# Substitutions in a nanobody designed against NusG

NusG is a bacterial transcription termination/antitermination protein. The site is a patch of strands and loops, bordered by a helix, where hydrophobic side chains lie among charged ones. All structures and binding changes here are computed predictions, not observations.

Target: MQFFVLRVASNKEDQVRDKLARKVKIEGLEQYVGRILVPTERVRTQKGGVRRDSERKLYPGYVFIELELDKDGRIPDKVWFMIKETEGVGDFIGSDGKPTPMSPKDQAKMLEEAERPQDAPTLKTEYRKGDKIKVVDGAFANFEGEVDEIFPDKGTVRIITTIFGRPTPLELEHWQIERI

Starting nanobody: QVQLVESGGGLVQAGGSLRLSCAVSGRTSSVRATGWFRQAPGKEREFVATILLIMNFTLYADSVKGRFTISRDTAKNMVFLQMNSLKIEDTALYYCAVALRIDPEEEESEEGYDYWGQGTQVTVSS

Computed backbone of the complex, before any changes:
């Protein structure tokens, strides 16, 4: 079997995966359809000064589907129509109007990410250098500043804020700040 | 941290071709897309092309479709922009940019990209 990529409606990745899995079972297509994956990562985010752990999709707008090709190297018609008829599916990623399977190297990288243990969330910041922010927790709550540097491995962000008229760098956790 | 170095810019006659290169180093396993943007003097930086790496999916600005091709060399962690049938209007500073996260609504905007190169100048003469 080989993995293919489906473009799907934004924020409908899980629904499409579940619909496809259900249709495969109902239509008896398990011999032609393997795994249907929506790779995610665990991230720590801040909302209203409250730290939250959440899952973020690694490839938003895309679903990965493992398919068995027929003797001619094509997707069986029954599988093709089942996929194309599923609500929220846009199209296969490919060239010249034909679906293109993932290369072995790209497939291996995607599978490694999808199967990675989620023992400790990796903090992924949505902040970039120059973002205007407000401190929402800690000793410097209500101070405003600008993002200077992001430290993803530490889960912190350095901001520049003005304290007593002087530009002052502060290193804060992602949940201690909020974009304004 | 990811570092990017553009190369391959230069002076070329209208109708000619150039190939730009973007060498990506550092934590390259985190990179999910590599794109090209350009900025002519006195203008805003604009999207040119991007490739969503493991999906091998490419997007182009309308102004360059059919003339420019983005591609990659996974062994060397390099992305290329082949620019054919160059026009005077293609004169700009070309930037390589990488995204650590795919955002399908920001694939063509600067906000979708996390790290940027210094740029390489492309000048198209008549």
């Amino acid at each position: 079997m080989q993995f293919f990529v489906l473009r799907v409606a934004s924020n409908k990745e899980d629904q499409v995966r579940d619909k496809l899995a259900r249709k495969v079972k109902i239509e008896g297509l398990e011999q032609y359809v393997g795994r249907i994956l929506v790779p995610t990562e665990r991230v720590r985010t801040q909302k209203g000064g409250v730290r939250r752990d959440s899952e973020r999709k690694l490839y938003p707008g895309y679903v990965f589907i493992e398919l068995e090709l027929d003797k001619d190297g094509r997707i069986p018609d029954k599988v093709w129509f089942m996929i194309k008829e599923t609500e929220g599916v846009g199209d296969f990623i490919g060239s010249d109007g034909k679906p293109t399977p993932m290369s072995p190297k790209d497939q291996a990288k995607m599978l490694e990410e999808a199967e990675r243990p989620q023992d400790a969330p990796t903090l992924k910041t949505e902040y970039r250098k120059g973002d205007k922010i407000k401190v929402v927790d800690g000793a410097f709550a209500n101070f405003e500043g600008e993002v200077d540097e992001i430290f993803p491995d530490k889960g912190t962000v350095r901001i520049i804020t003005t304290i007593f008229g002087r530009p002052t760098p502060l290193e804060l956790e992602h949940w201690q700040i909020e974009r304004i | 941290q990811v570092q990017l170095v553009e190369s391959g810019g230069g002076l070329v006659q209208a109708g000619g071709s150039l190939r730009l290169s973007c060498a990506v180093s550092g934590r390259t396993s985190s990179v999910r897309a590599t794109g090209w943007f350009r900025q002519a003097p006195g203008k805003e930086r604009e999207f040119v092309a991007t490739i969503l790496l493991i999906m091998n999916f490419t997007l182009y600005a309308d102004s360059v479709k059919g003339r420019f091709t983005i591609s990659r060399d996974t062994a060397k962690n390099m992305v290329f922009l082949q620019m054919n049938s160059l026009k005077i209007e293609d004169t700009a500073l070309y930037y390589c940019a990488v995204a650590l996260r795919i955002d399908p609504e920001e694939e063509e905007s600067e906000e979708g990209y996390d790290y940027w190169g210094q740029g390489t100048q492309v000048t198209v003469s008549s």

Numbering is sequential along each chain, not by an antibody scheme. Substitutions are always in the nanobody, and each variant is compared with the working design, the best so far.

## R27→K, S29→W, E107→D, Y113→D

In CDR1, R27 has no steady contact and S29 makes a backbone hydrogen bond to target K109. In CDR3, E107 forms a salt bridge with target R7 and a hydrogen bond to target Y62, while Y113 grazes target R128.

The variant ranks far worse, with no reliable pose. The shorter aspartate may fall short of E107's partners, though any of the substitutions could be responsible.

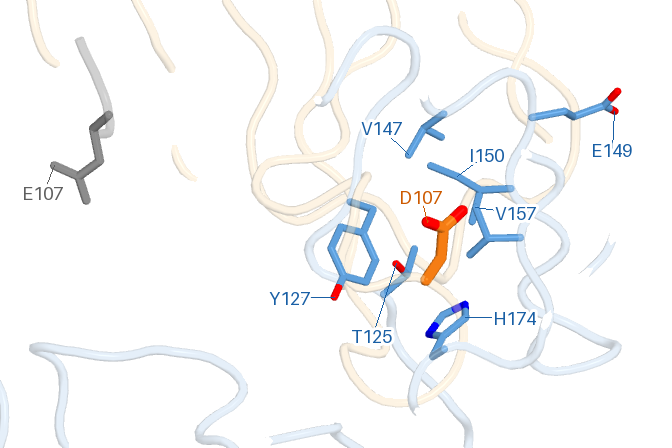
E107→D laid onto the earlier pose near target Y127, E149 and H174, with the old side chain gray, the new orange and target residues blue. The close-ups each come from a single predicted structure, whose polar contacts are dashed; the discussion ignores those that don't recur across predictions.

## I54→L, R101→E

CDR2's I54 nestles against target Y59, F64, D106, K109 and M110. CDR3's R101 lies against target R56, a like charge.

This pair ranks far worse and cannot be placed confidently. Glutamate should complement R56, so leucine's different branching is a suspect, but neither is tested alone.

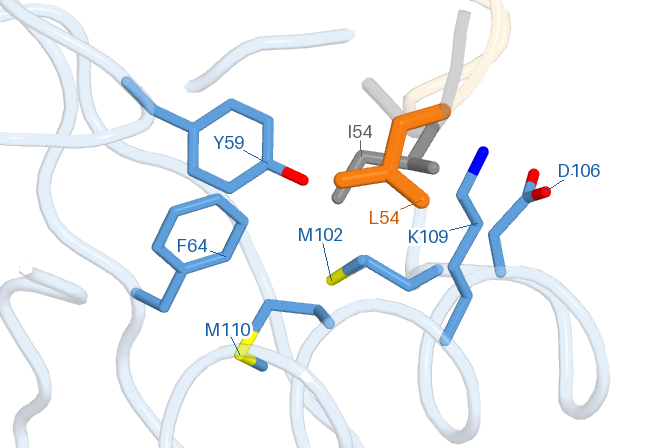
I54→L among target Y59, F64, D106, K109 and M110.

## R27→K, S29→K, R32→E, L52→F

R27 is free and S29 bonds to target K109. CDR1's R32 rests on target Y59 and pairs with target E113; CDR2's L52 contacts target Y62.

The result ranks far worse, its pose uncertain. Charge repulsion may contribute, since E32 would face target E113 and K29 would approach target K109.

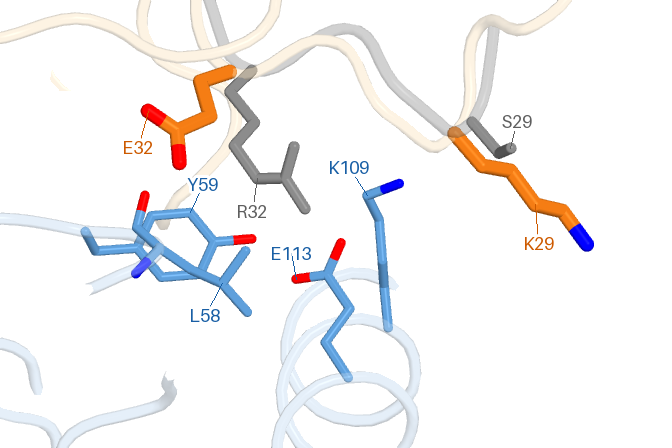
R32→E and S29→K laid onto the earlier pose beside target Y59, K109 and E113.

## I102→D, D114→R

Within CDR3, I102 contacts target Y59 and Y62, and D114 forms a salt bridge with target R128.

No dependable pose emerges, and the variant ranks far worse. Plausibly, burying a carboxylate against aromatic rings is costly, as is turning a salt bridge into repulsion.

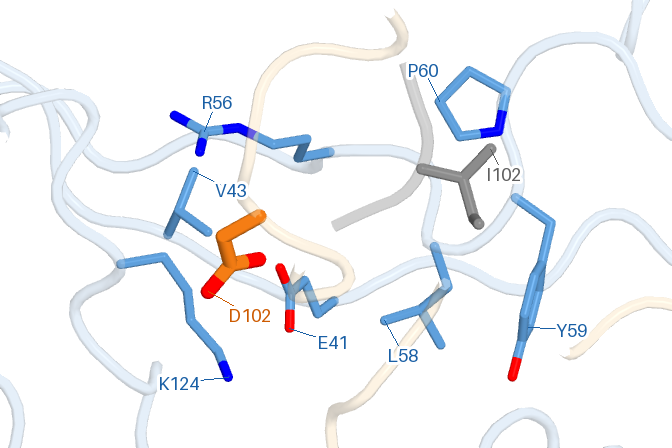
I102→D laid onto the earlier pose near target L58, Y59 and P60.

## I54→L, I102→G

Both isoleucines touch target Y59, from CDR2 and CDR3 respectively.

Replacing them ranks far worse and leaves the pose unresolved. Glycine removes packing surface and may loosen the loop, while leucine may fit differently.

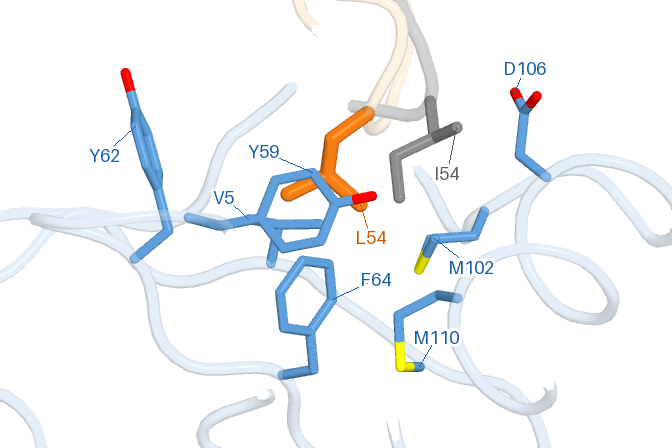
I54→L laid onto the earlier pose near target Y59, F64 and M110.

## R32→S, M55→I

R32 engages target Y59 and E113. CDR2's M55 sits against target V5, Y62 and F64.

This variant ranks better and becomes the working design. S32 only brushes target L58 and Y59, while I55 contacts target V5, Y59, Y62 and I93. Nanobody R101 gains contact with target P60 and a hydrogen bond to the target's K57 backbone; I54 loses target M110, and I102 loses target Y59. Hydrophobic repacking may offset the lost salt bridge.

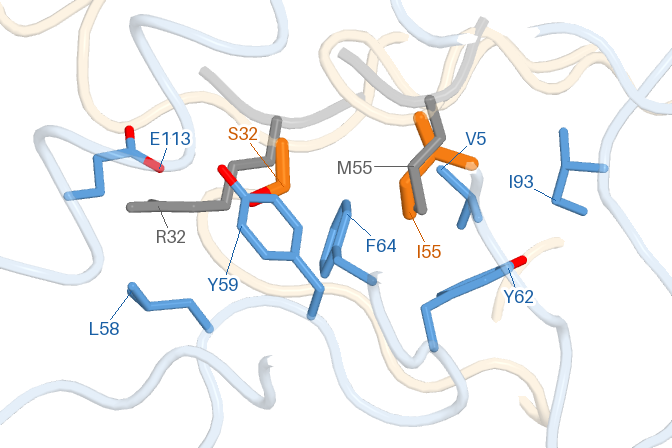
M55→I and R32→S with target V5, Y59, Y62, I93 and E113.

## I54→V, R101→W, I102→L, P104→V

I54 now touches target Y59, D106 and K109, and R101 meets target R56, K57 and P60. In CDR3, I102 grazes target P60 and P104 rests on it.

The combination ranks far worse, without a trustworthy pose. Every new side chain is hydrophobic, suggesting that shape matters too.

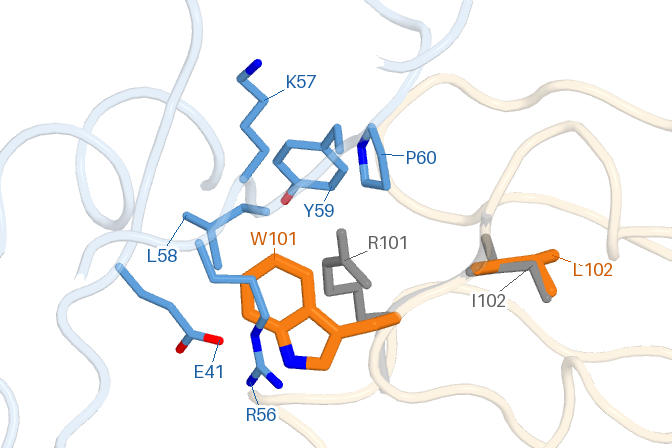
R101→W and I102→L laid onto the earlier pose beside target R56, Y59 and P60.

## S30→R, R101→V

CDR1's S30 has no steady partner. R101 bonds to the target's K57 backbone and touches P60, but lies beside the target's positive R56.

The pair ranks better and is carried forward. V101 keeps the contact with target P60, and R30 lightly touches target E41, K109 and E113. Relief of repulsion is a likely reason, though R30 may also help.

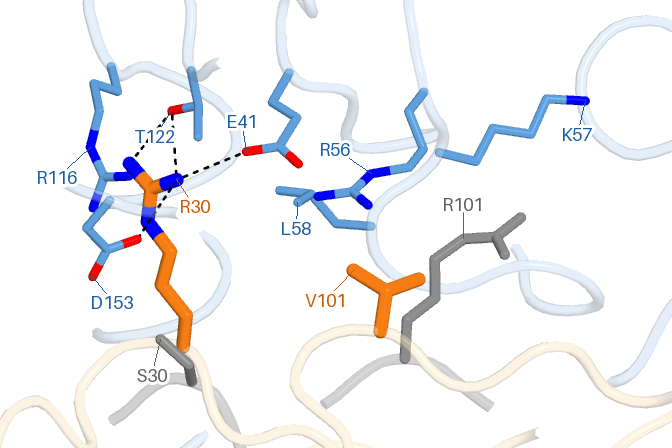
R101→V and S30→R with target E41, R56, K57 and L58.

## I102→V, P104→K

I102 just reaches target P60, and P104 lies against it.

The variant ranks far worse, with no convincing pose. Losing proline's rigidity could unsettle CDR3, but the contacts offer no explanation.

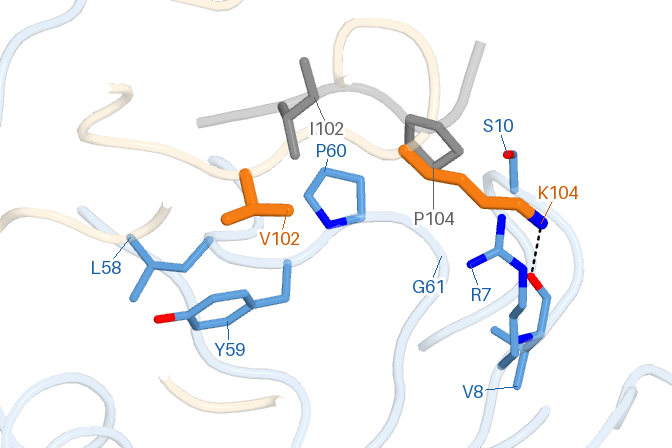
P104→K and I102→V near target R7, Y59, P60 and G61.

## I54→A, Y115→R

I54 contacts target Y59, D106 and K109; CDR3's Y115 skims target P152.

Together these rank far worse, and the pose is undetermined. Alanine probably leaves a gap, although R115 may share the blame.

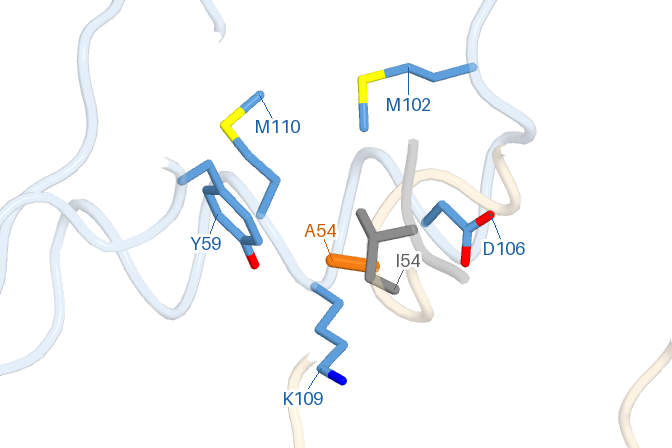
I54→A facing target Y59, D106, K109 and M110.

## R30→Y, I54→K

R30 brushes target E41, K109 and E113, while I54 sits against target Y59, D106 and K109.

The outcome ranks far worse and lacks a secure pose. Lysine at 54 could pair with target D106, but may suffer from partial burial beside target K109.

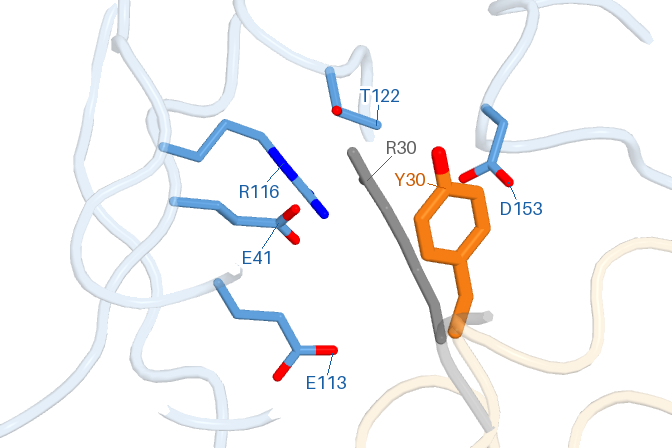
R30→Y laid onto the earlier pose near target E41, E113 and R116.

## R27→Y, I55→Y

R27 grazes target D153. I55 is surrounded by target V5, Y59, Y62, F64 and I93.

This variant ranks far worse and finds no settled placement. Tyrosine may be too bulky for the hydrophobic pocket around position 55.

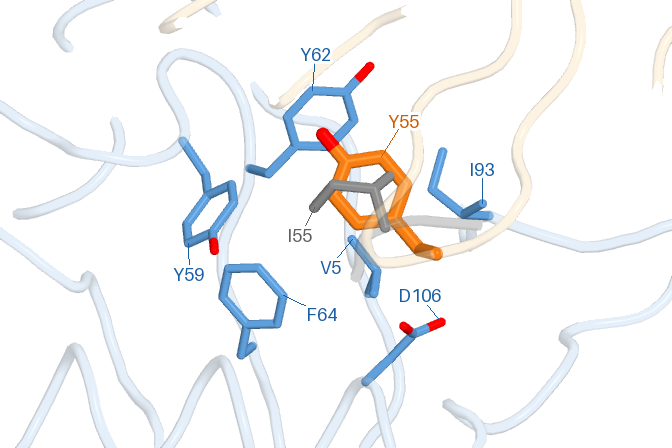
I55→Y among target V5, Y59, Y62, F64 and I93.

## S32→R, I55→M, I102→V, P104→K

S32 has no steady contact, and I55 occupies the pocket by target V5 and Y62. I102 and P104 touch target P60, the former only lightly.

The variant ranks far better and becomes the working design. R32 regains its salt bridge to target E113 and lies on L58 and Y59; M55 contacts target V5, Y59 and Y62. V102 packs against both target tyrosines and bonds backbone to backbone with target L58. K104 does likewise with target P60, hydrogen-bonds to the target's V8 backbone, and lies along target R7, G61 and Y62. Nanobody I54 gains target F64, M102 and M110, while L52 loses target Y62.

V102 and K104 ranked far worse alongside S32 and I55, so their apparent benefit seems to depend on R32, M55 or both.

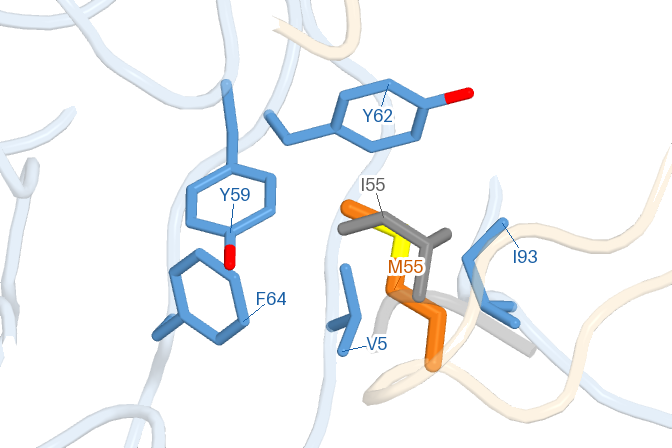
I55→M with target V5, Y59, Y62, F64 and I93.

## R32→V, F57→Y

R32 engages target L58, Y59 and E113, and CDR2's F57 leans on target I93.

The pair ranks far worse, with a doubtful pose. Valine cannot form the salt bridge, and tyrosine's hydroxyl may be unwelcome near target I93.

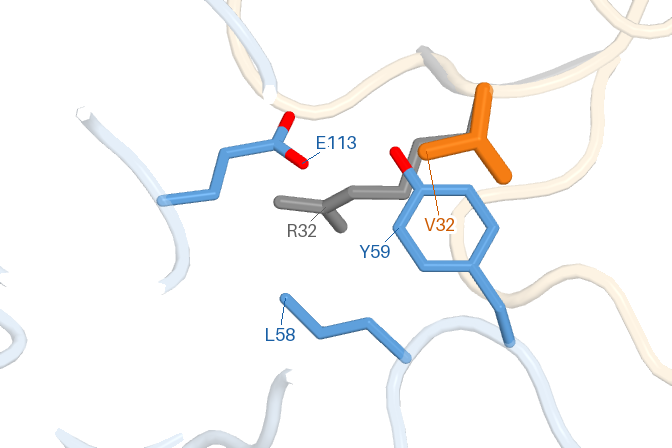
R32→V laid onto the earlier pose beside target L58, Y59 and E113.

## R32→K, L53→F, D103→F, E107→D

R32 pairs with target E113 and E107 with target R7. CDR2's L53 grazes target D106, and CDR3's D103 contacts target P60.

Again the variant ranks far worse without a reliable pose. K32 and D107 keep their charges but may lack reach, and the phenylalanines may crowd the loops.

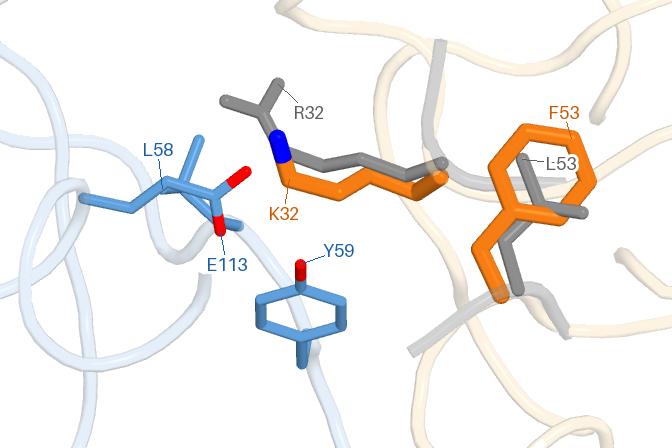
R32→K and L53→F laid onto the earlier pose with target L58, Y59 and E113.

## V101→R, V102→I

V101 touches target R56 and P60. V102 bonds to the target's L58 backbone and contacts target Y59 and Y62.

These reversions rank far worse. I102 keeps the same contacts, and R101 recovers its bond to the target's K57 backbone. However, R101 again sits beside target R56, and nanobody R30 approaches target R116, so repulsion is a plausible cause.

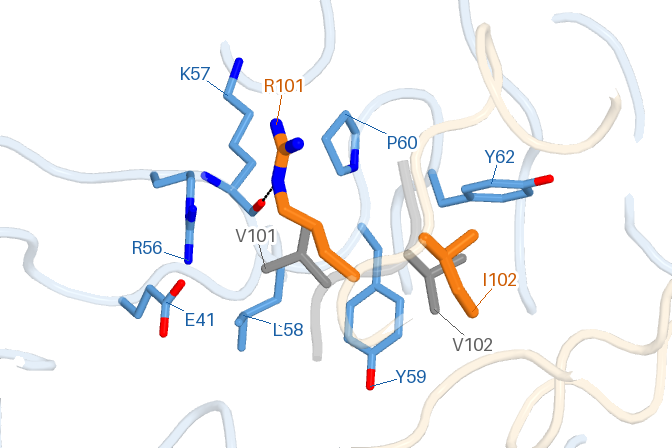
V101→R and V102→I with target R56, K57, L58, Y59 and Y62.

## R30→Y, R32→H, L53→F, D103→N

R30 skims target E41 and T122, and L53 skims target D106. R32 engages target L58, Y59 and E113; D103 touches target P60.

The variant ranks far worse. The pose shifts, and none of the new residues holds a steady contact. Nanobody M55 gains target M102, but S29 loses its bond to target K109, and I54 loses target D106 and K109. The nanobody appears to slip off the helix, perhaps for want of R32's salt bridge.

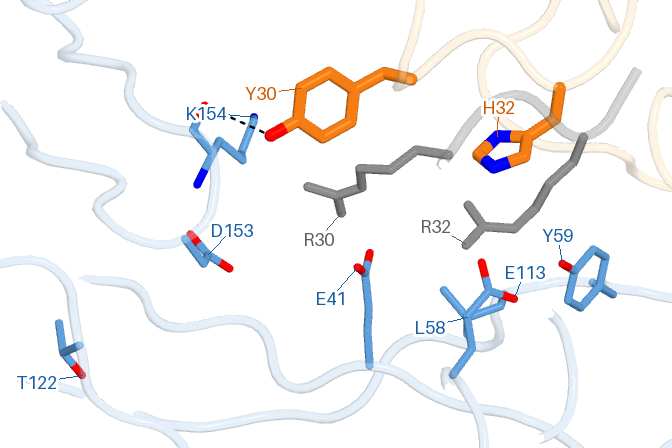
R32→H and R30→Y near target E41, L58, Y59 and E113.

## What the predictions favor

The best design carries S30→R, R101→V, I102→V and P104→K. It ranks far better than the start, with a confidently predicted interface.

Best design: QVQLVESGGGLVQAGGSLRLSCAVSGRTSRVRATGWFRQAPGKEREFVATILLIMNFTLYADSVKGRFTISRDTAKNMVFLQMNSLKIEDTALYYCAVALVVDKEEEESEEGYDYWGQGTQVTVSS

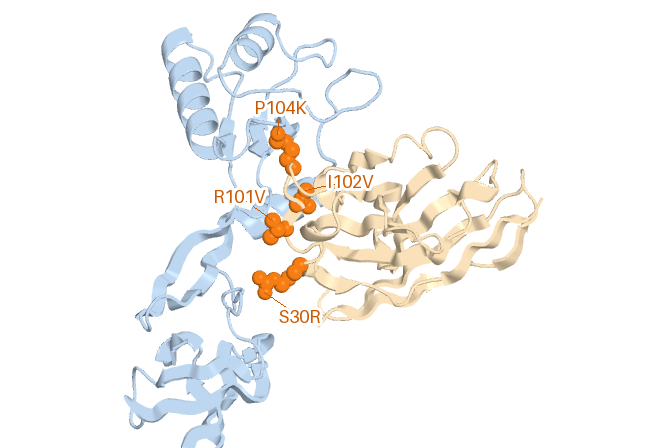
The final complex, target pale blue and nanobody pale orange, with side chains that differ from the start as orange spheres.

The predictions favor a hydrophobic center: nanobody I54, M55 and F57 covering target V5, Y59, Y62, F64, I93 and M110. Every variant replacing I54 ranks far worse, though none changes it alone. In CDR3, they favor small valines at 101 and 102 and lysine at 104, with backbone bonds to target L58 and P60, in the company of R32 and M55.

Salt bridges line the rim: nanobody R32 to target E113, framework R72 to target D106, and E107 to target R7. Since substitutions always come in groups, individual roles remain inferences. The predictions argue for avoiding positive charge beside target R56, charge or lost bulk at 54, an acid or glycine at 102, a large ring at 55, and shortened salt-bridging side chains.